Student: The target is IMP cyclohydrolase from Thermotogales. What is the site like?

Tutor: It is mostly helices and loops, mixing charged side chains with exposed glycines.

Student: Here is the target: MNIKRALISVSNKSRIVDFAKKLEEFGVEIISTGGTAKLLEENGIRVKRVSKITGFPEILGGRVKTLHPKIFGAILAKFDNKEHLRDLSENDIVPIDMVVVNLYPFEKVAKETRNEETLIENIDIGGVSLLRAAAKNYRDVVVISDPEDYEKVIRSLEECGDVPLQKRRIFALKAFYRTMKYDAEIHSVLSELFASENF

And the starting nanobody: QVQLVESGGGMVQPGGSLRLSCAASGFDFGDYGMSWVRRAPGKGPEWVSVITDDEEYISYADSVEGRFTISRDNAKNTLYLQMNSLKPEDTALYYCARNAIFNYTFIDYWGQGTQVTVSS

Predicted structure:
């Protein structure tokens, strides 16, 4: 089976426990961090923590958690490129075959506060970057940004032991659409805020 | 919609113990770091402790380390502060606080506080 390791970090927890359990039944190793990792562990799922993979702590008050070469190298390597495979081997990087990430809507943050500093500290960089990296490398990495797609993944694994390229392309487009909308949400909120403060 | 409601404060003698609780609602508690902050009479706020969403990072102010223990129960949406070996200088209004989702050194919401008084 080509799907051996999945990185899971989700804001919307809907159906994530059931999805992770089914992935585990297919022999997929689960990598996670934060509240997602805690939730999965509390439900009996074996999770490898991101900090264990990187050997690097969270820094800057948690503003840097998943932004590490061992994570992004694991996502961005092209498996038909021998130099990439050598880079992985020489740096003890194990591939990540699936990235499951969904983003908290920035507009919901903006409904709770108009404080500029609070809004800035609620901008997600790590999740956005994971989505974009996985979507860029869609031939080798399945990217799931929408809980409605969990069942499609499971059916593909049941039917052919993998996720076919046509579905990988669709999932990549959905991921890029989500990051585009996420940035538009941030831009819209900050534009209104900055205009009212006479920048 | 975000609500943080502290309880468990009261009057206690030096060397005594108290356990503070904070009931959280209106947000996905398991995704946020949480802090305790206190305000002594006539003083500004003093950070006391922080615990991350996954409990992998816990830190204390030097003045309370070894005496206070922060903990959380994500299933109950509750934050705790066990305070042992209390001193008169621990007298303060204790606030439950939520950290920003991507920065556990930044506080974005505060509770109303619960009073702790340590006196003979």

Tutor: Numbering runs sequentially along each chain, not by an antibody scheme. All structures and binding changes here are computed, not measured.

Student: Binder Gly30, in CDR1, grazes target Gly35. Is Gly30His predicted to bind less well?

Tutor: No, comparable binding is expected, so the start remains the incumbent, our best design so far. Histidine reaches target Leu39, apparently to little benefit.

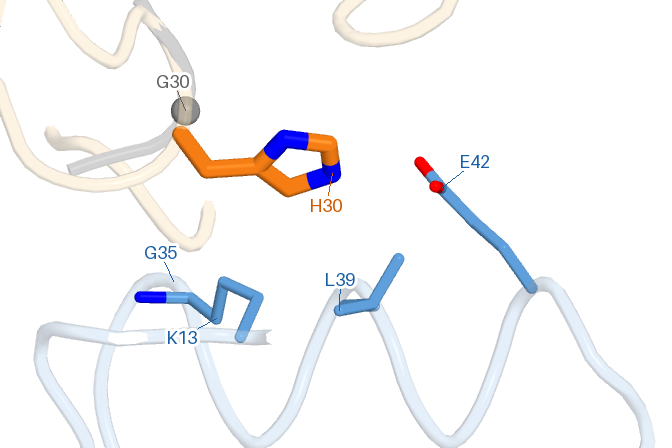
Gly30His near target Gly35 and Leu39, with the old residue gray, the new orange and target residues blue. The close-ups each come from a single predicted structure, whose polar contacts are dashed; a bond that most other predictions lack is treated as absent in the text.

Student: Binder Asp31 forms a salt bridge with target Lys13. Would I regret ordering Asp31Trp?

Tutor: Not really; predicted binding is similar, and the incumbent stays. Tryptophan lies against target Val10, Ser11 and Tyr104, perhaps offsetting the lost bridge.

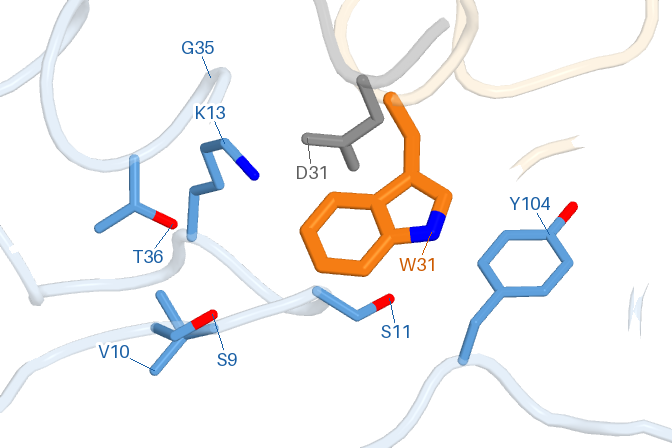
Asp31Trp near target Val10, Ser11, Lys13 and Tyr104.

Student: In CDR3, Phe102 rests on target Asn122, Ile123 and Asp124 and bonds backbone to backbone with Arg63. Say what Phe102Arg does.

Tutor: It loosens the predicted interaction. No reliable pose emerges, but a flexible cation may fit this spot less well than a flat ring.

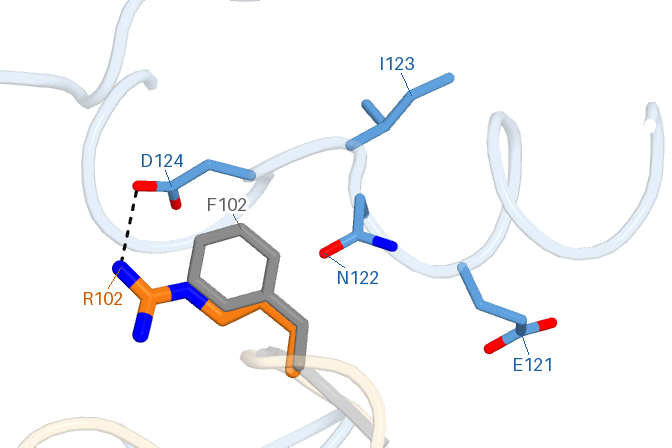
Phe102Arg near target Asn122, Ile123 and Asp124.

Student: Binder Asp108 touches target Thr118. Is Asp108Glu predicted to make a stronger or weaker binder?

Tutor: Stronger, by prediction, and it becomes the incumbent. Glutamate keeps that contact and hydrogen-bonds to target Asn122, probably thanks to its extra reach, although binder Ala100 and Ile101 lose some packing.

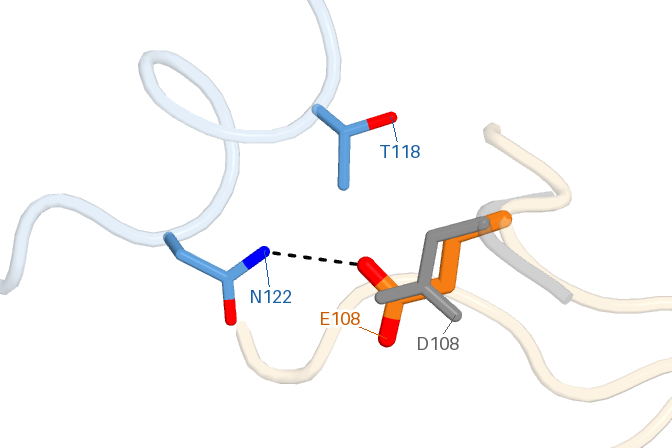
Asp108Glu near target Thr118 and Asn122.

Student: In CDR2, Asp54 bonds to the target's Gly34 backbone and pairs with Arg49, close to Glu58. Is weaker binding expected from Asp54Leu?

Tutor: Yes, that is the prediction. The pose shifts, with leucine meeting target Gly35 and its backbone bonding to Lys38. Aspartate's polar contacts probably help position the loop.

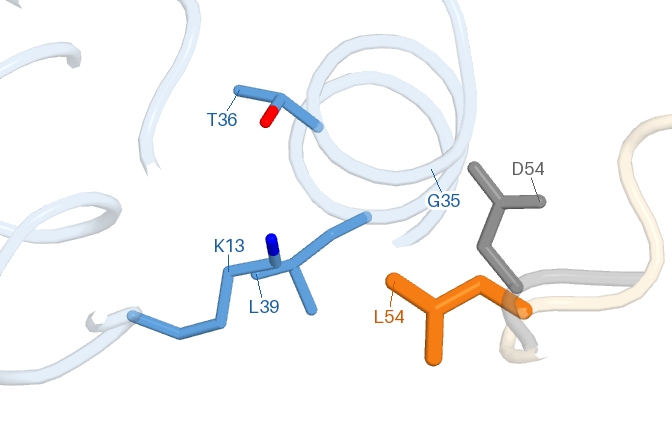
Asp54Leu near target Gly35 and Leu39, with the old binder laid onto the new pose.

Student: Binder Glu56 pairs with target Arg49, while binder Asn103 touches target Arg63 and hydrogen-bonds to Glu121. Would I regret Glu56Arg + Asn103Ser?

Tutor: Probably; predicted binding gets far worse, with no dependable pose. Arginine may repel Arg49 and serine may fall short, but their effects cannot be separated.

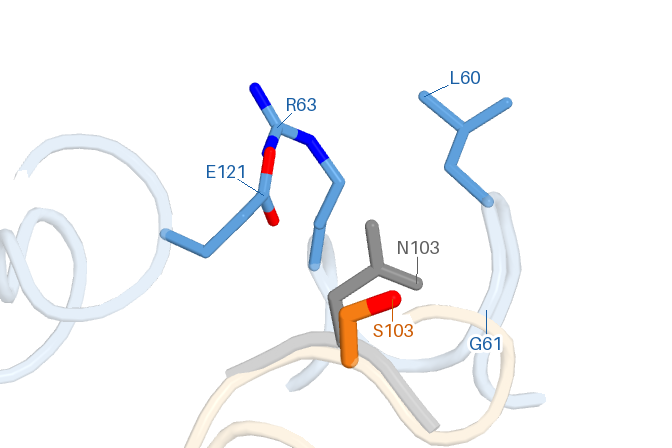
Asn103Ser near target Arg63 and Glu121.

Student: Binder Asp54 holds target Gly34 and Arg49, and binder Tyr109 bonds to the target's Glu112 backbone. What does Asp54Glu + Tyr109Asn do?

Tutor: It greatly loosens the modelled interaction, despite preserving charge. Without a trustworthy pose, contacts cannot explain why.

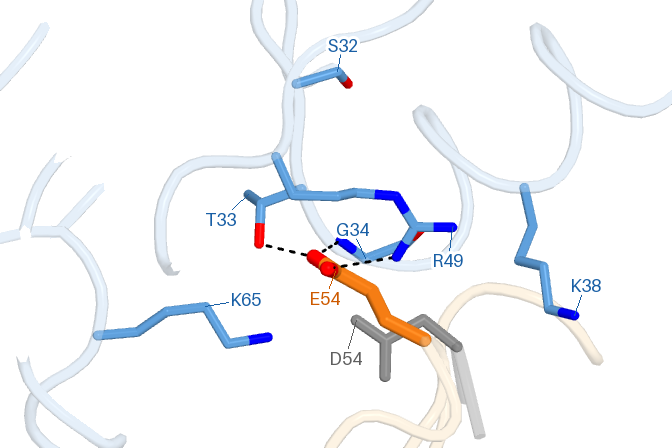
Asp54Glu near target Gly34, Lys38 and Arg49.

Student: Binder Asp53 touches target Gly34 and bonds to the Gly35 backbone; binder Glu56 pairs with target Arg49. Is Asp53Asn + Glu56Phe stronger or weaker?

Tutor: Weaker, as computed. Asparagine still touches Gly34 and phenylalanine meets target Ser51, which probably cannot repay the lost hydrogen bond and salt bridge.

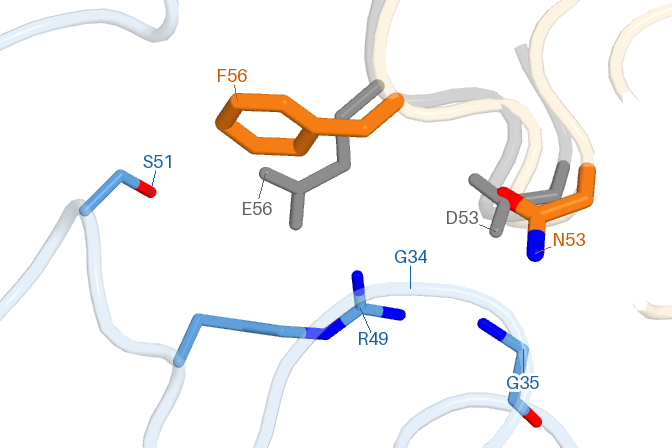
Asp53Asn + Glu56Phe near target Gly34, Gly35, Arg49 and Ser51.

Student: Binder Ala100 skims target Glu121, and binder Phe106 covers target Glu117, Thr118 and Glu121. Would you expect Ala100Lys + Phe106His to bind less well?

Tutor: Yes, far weaker binding is predicted, and the pose is uncertain. Lysine may lack room despite the nearby acids, or histidine may pack poorly.

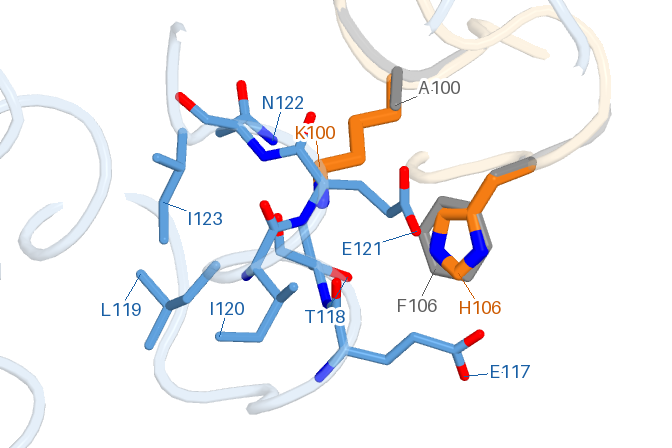
Ala100Lys + Phe106His laid onto the earlier pose, near target Glu117, Thr118 and Glu121.

Student: Binder Asn103 contacts target Arg63 and Glu121. The binder's Tyr104 lies over target Gly61 and Gly62, with a backbone bond to Gly61. Is Asn103Ser + Tyr104Arg an order I'd regret?

Tutor: Probably; computed binding is far worse, with no convincing pose. Glycines let a ring lie close to the backbone, so losing tyrosine may matter, though serine could too.

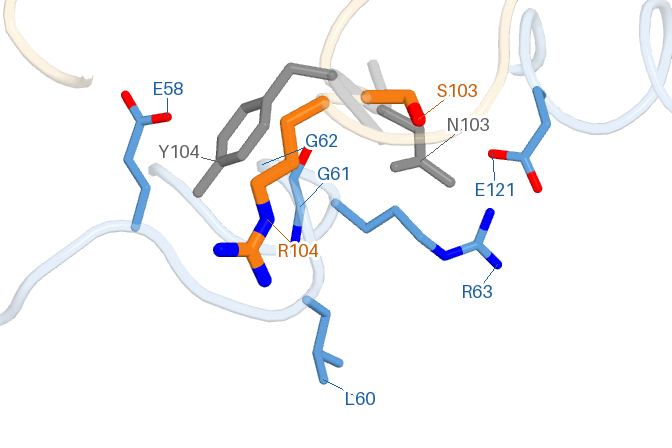
Asn103Ser + Tyr104Arg laid onto the earlier pose, near target Gly61, Gly62, Arg63 and Glu121.

Student: Binder Gly30 still only brushes target Gly35. Say what Gly30Tyr does.

Tutor: It tightens the predicted interaction and joins Glu108 in the incumbent. Tyrosine packs against target Gly35, Leu39 and Glu42 and hydrogen-bonds to Glu42. Its length and hydroxyl plausibly supply what histidine cannot.

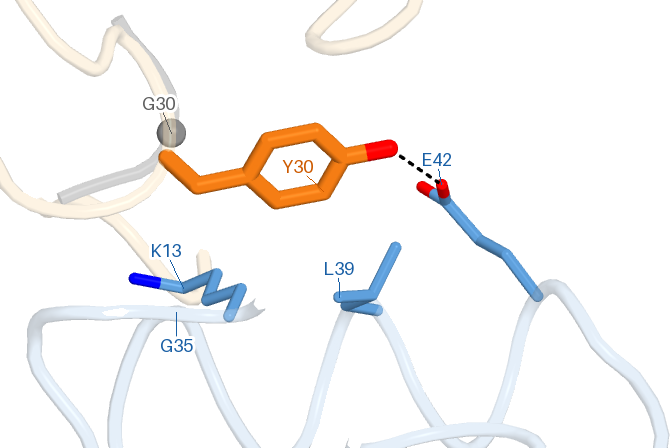
Gly30Tyr near target Gly35, Leu39 and Glu42.

Student: Binder Ile101 touches target Asn122, and binder Tyr109 bonds to target Glu112. Would you call Ile101Leu + Tyr109Arg stronger or weaker?

Tutor: Stronger in the prediction, so both replacements carry forward. Leucine packs against target Tyr104 and Asn122, its backbone bonding to the latter, and binder Phe102 gains a backbone bond to target Glu121. Arginine hardly reaches Glu112. The loop may seat better, but neither replacement is tested alone.

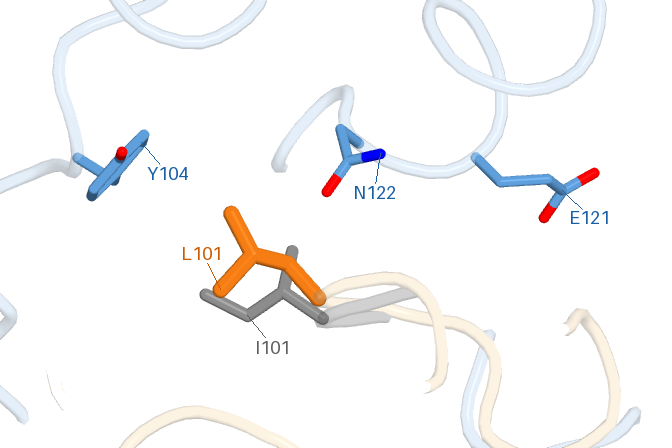
Ile101Leu near target Tyr104, Glu121 and Asn122.

Student: Binder Glu56 now engages target Arg49 and Ser51, and binder Asn103 still bonds to target Glu121. Is Glu56Gly + Asn103Asp expected to bind less well?

Tutor: Yes, far weaker binding is predicted. Glycine makes no lasting contact, while aspartate pairs with target Arg63 but sits beside Glu121. Lost contacts and repulsion probably outweigh the new bridge.

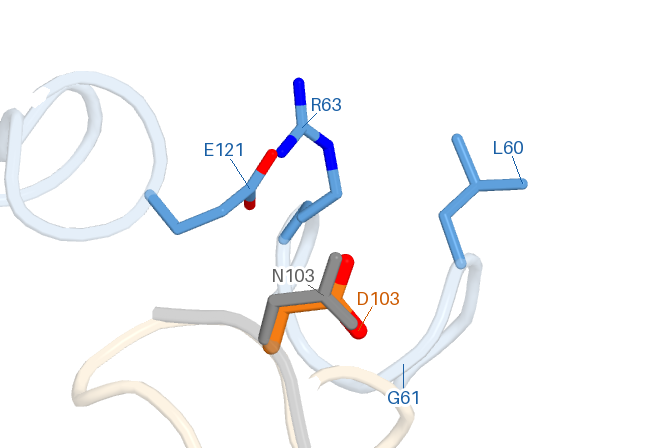
Asn103Asp near target Arg63 and Glu121.

Student: Binder Phe102 covers target Asn122 through Asp124, with backbone bonds to Arg63 and Glu121. Would I regret Phe102His?

Tutor: Probably; predicted binding worsens. Histidine keeps similar packing, but the Arg63 bond disappears. Taken with the arginine variant, this suggests a preference for a nonpolar ring.

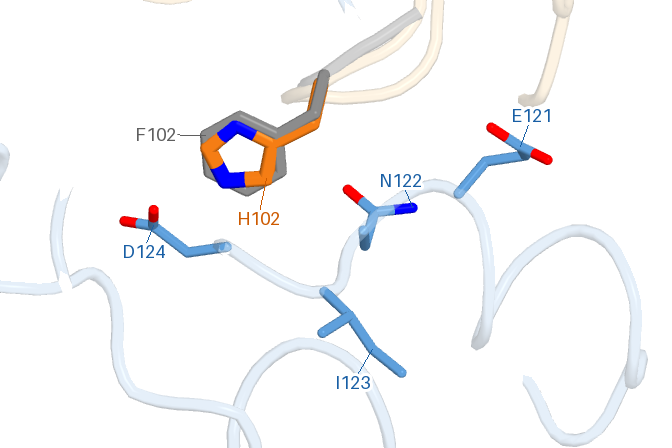
Phe102His near target Glu121, Asn122, Ile123 and Asp124.

Student: Binder Asp28 pairs with target Lys13. What does Asp28Glu do to the interaction?

Tutor: It is predicted to loosen it. Glutamate finds no stable partner, and binder Tyr30 loses contact with Lys13. Length seems to matter even with charge preserved.

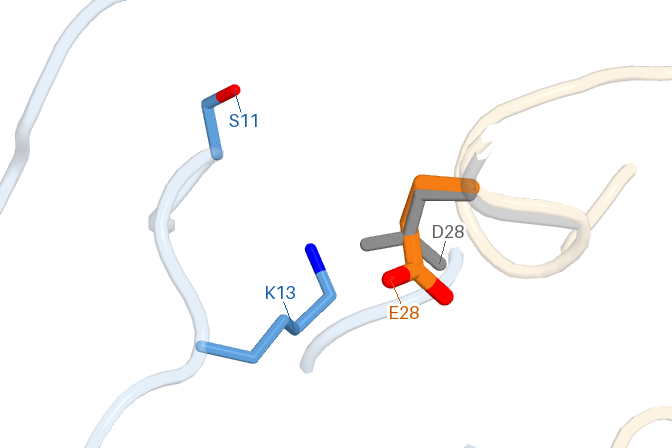
Asp28Glu near target Ser11 and Lys13.

Student: Binder Arg98 pairs with target Glu112, and binder Ala100 rests against target Glu121. Stronger or weaker with Arg98Asn + Ala100Lys?

Tutor: Far weaker, by prediction, with no settled pose. Both Lys100 variants fare badly, but losing the salt bridge could also explain this one.

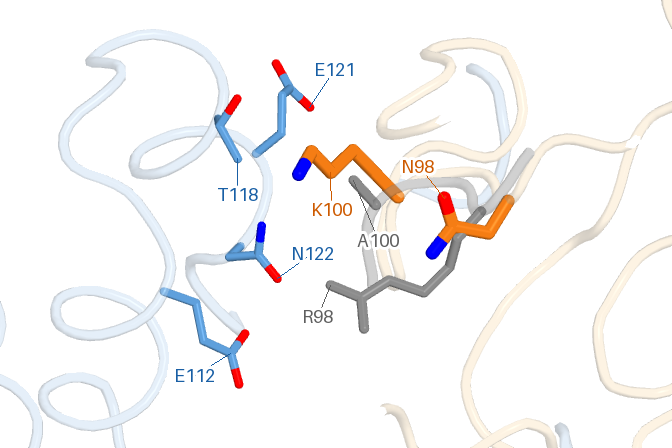
Arg98Asn + Ala100Lys near target Glu112 and Glu121.

Student: Binder Asp53 sits on target Gly34 and Gly35, bonding to the latter's backbone. Should Asp53Tyr bind less well than the incumbent?

Tutor: Yes, weaker binding is predicted. Tyrosine hydrogen-bonds to target Glu58 and Lys65, but the Gly35 bond goes, and binder Asp54 and Glu56 lose hydrogen bonds too. Its bulk may unsettle the loop.

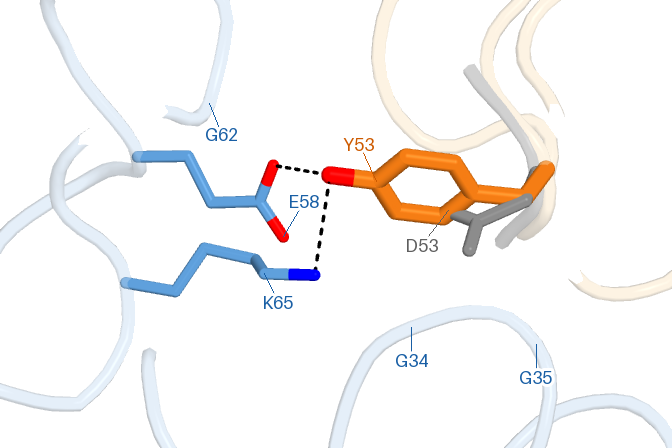
Asp53Tyr near target Gly34, Gly35, Glu58 and Lys65.

Student: Binder Tyr30 contacts target Lys13, Gly35, Leu39 and Glu42. Would I regret ordering Tyr30His?

Tutor: Probably; modelled binding gets worse. Histidine retains only Lys13, and binder Asp28 loses its salt bridge. That fits histidine's earlier showing, no better than glycine.

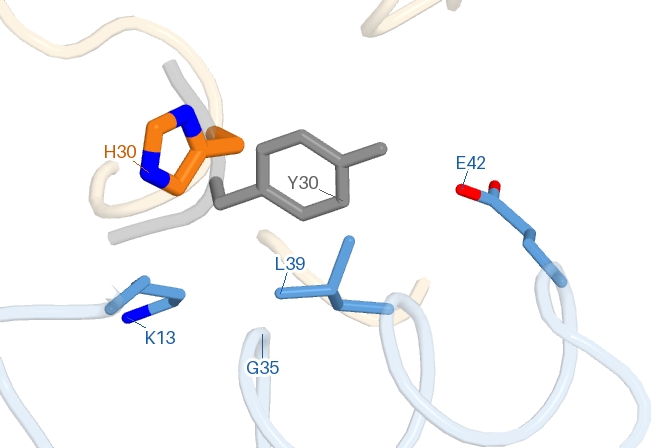
Tyr30His near target Lys13, Gly35, Leu39 and Glu42.

Student: Which design is best overall?

Tutor: The one carrying Gly30Tyr + Ile101Leu + Asp108Glu + Tyr109Arg. It is predicted to bind far better than the start, with moderate confidence in its interface.

Its sequence is: QVQLVESGGGMVQPGGSLRLSCAASGFDFYDYGMSWVRRAPGKGPEWVSVITDDEEYISYADSVEGRFTISRDNAKNTLYLQMNSLKPEDTALYYCARNALFNYTFIERWGQGTQVTVSS

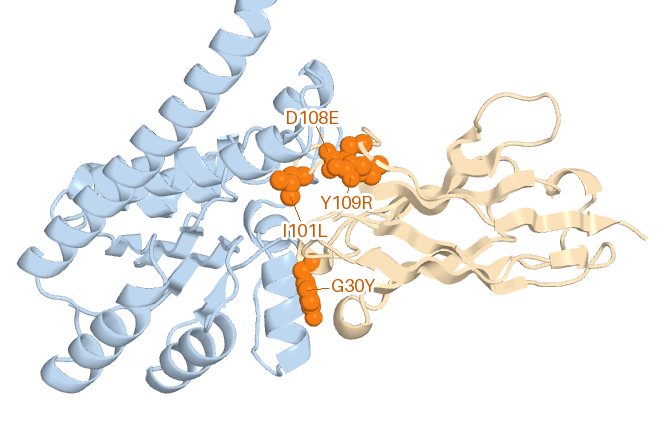
The final complex, target pale blue and binder pale orange, with side chains that differ from the start as orange spheres.

Student: What does this target want from a binder?

Tutor: In CDR1, the predictions favor tyrosine at 30, reaching target Leu39 and Glu42, and a short acid at 28 for target Lys13. Position 31 tolerates tryptophan. In CDR2, they favor aspartates at 53 and 54 against the target's glycine backbone, and probably Glu56 for target Arg49.

In CDR3, they favor a nonpolar ring at 102 and glutamate at 108, long enough to reach target Asn122. Paired replacements give less direct support to binder Leu101 with Arg109, and to keeping Arg98, small Ala100, neutral Asn103 and the rings at 104 and 106.

They argue against bulky or greasy replacements in the acidic CDR2 and against new charges at 100 and 102 through 104. Nor is swapping aspartate for glutamate automatically harmless: the extra length helps predicted binding at 108 and hurts it at 28.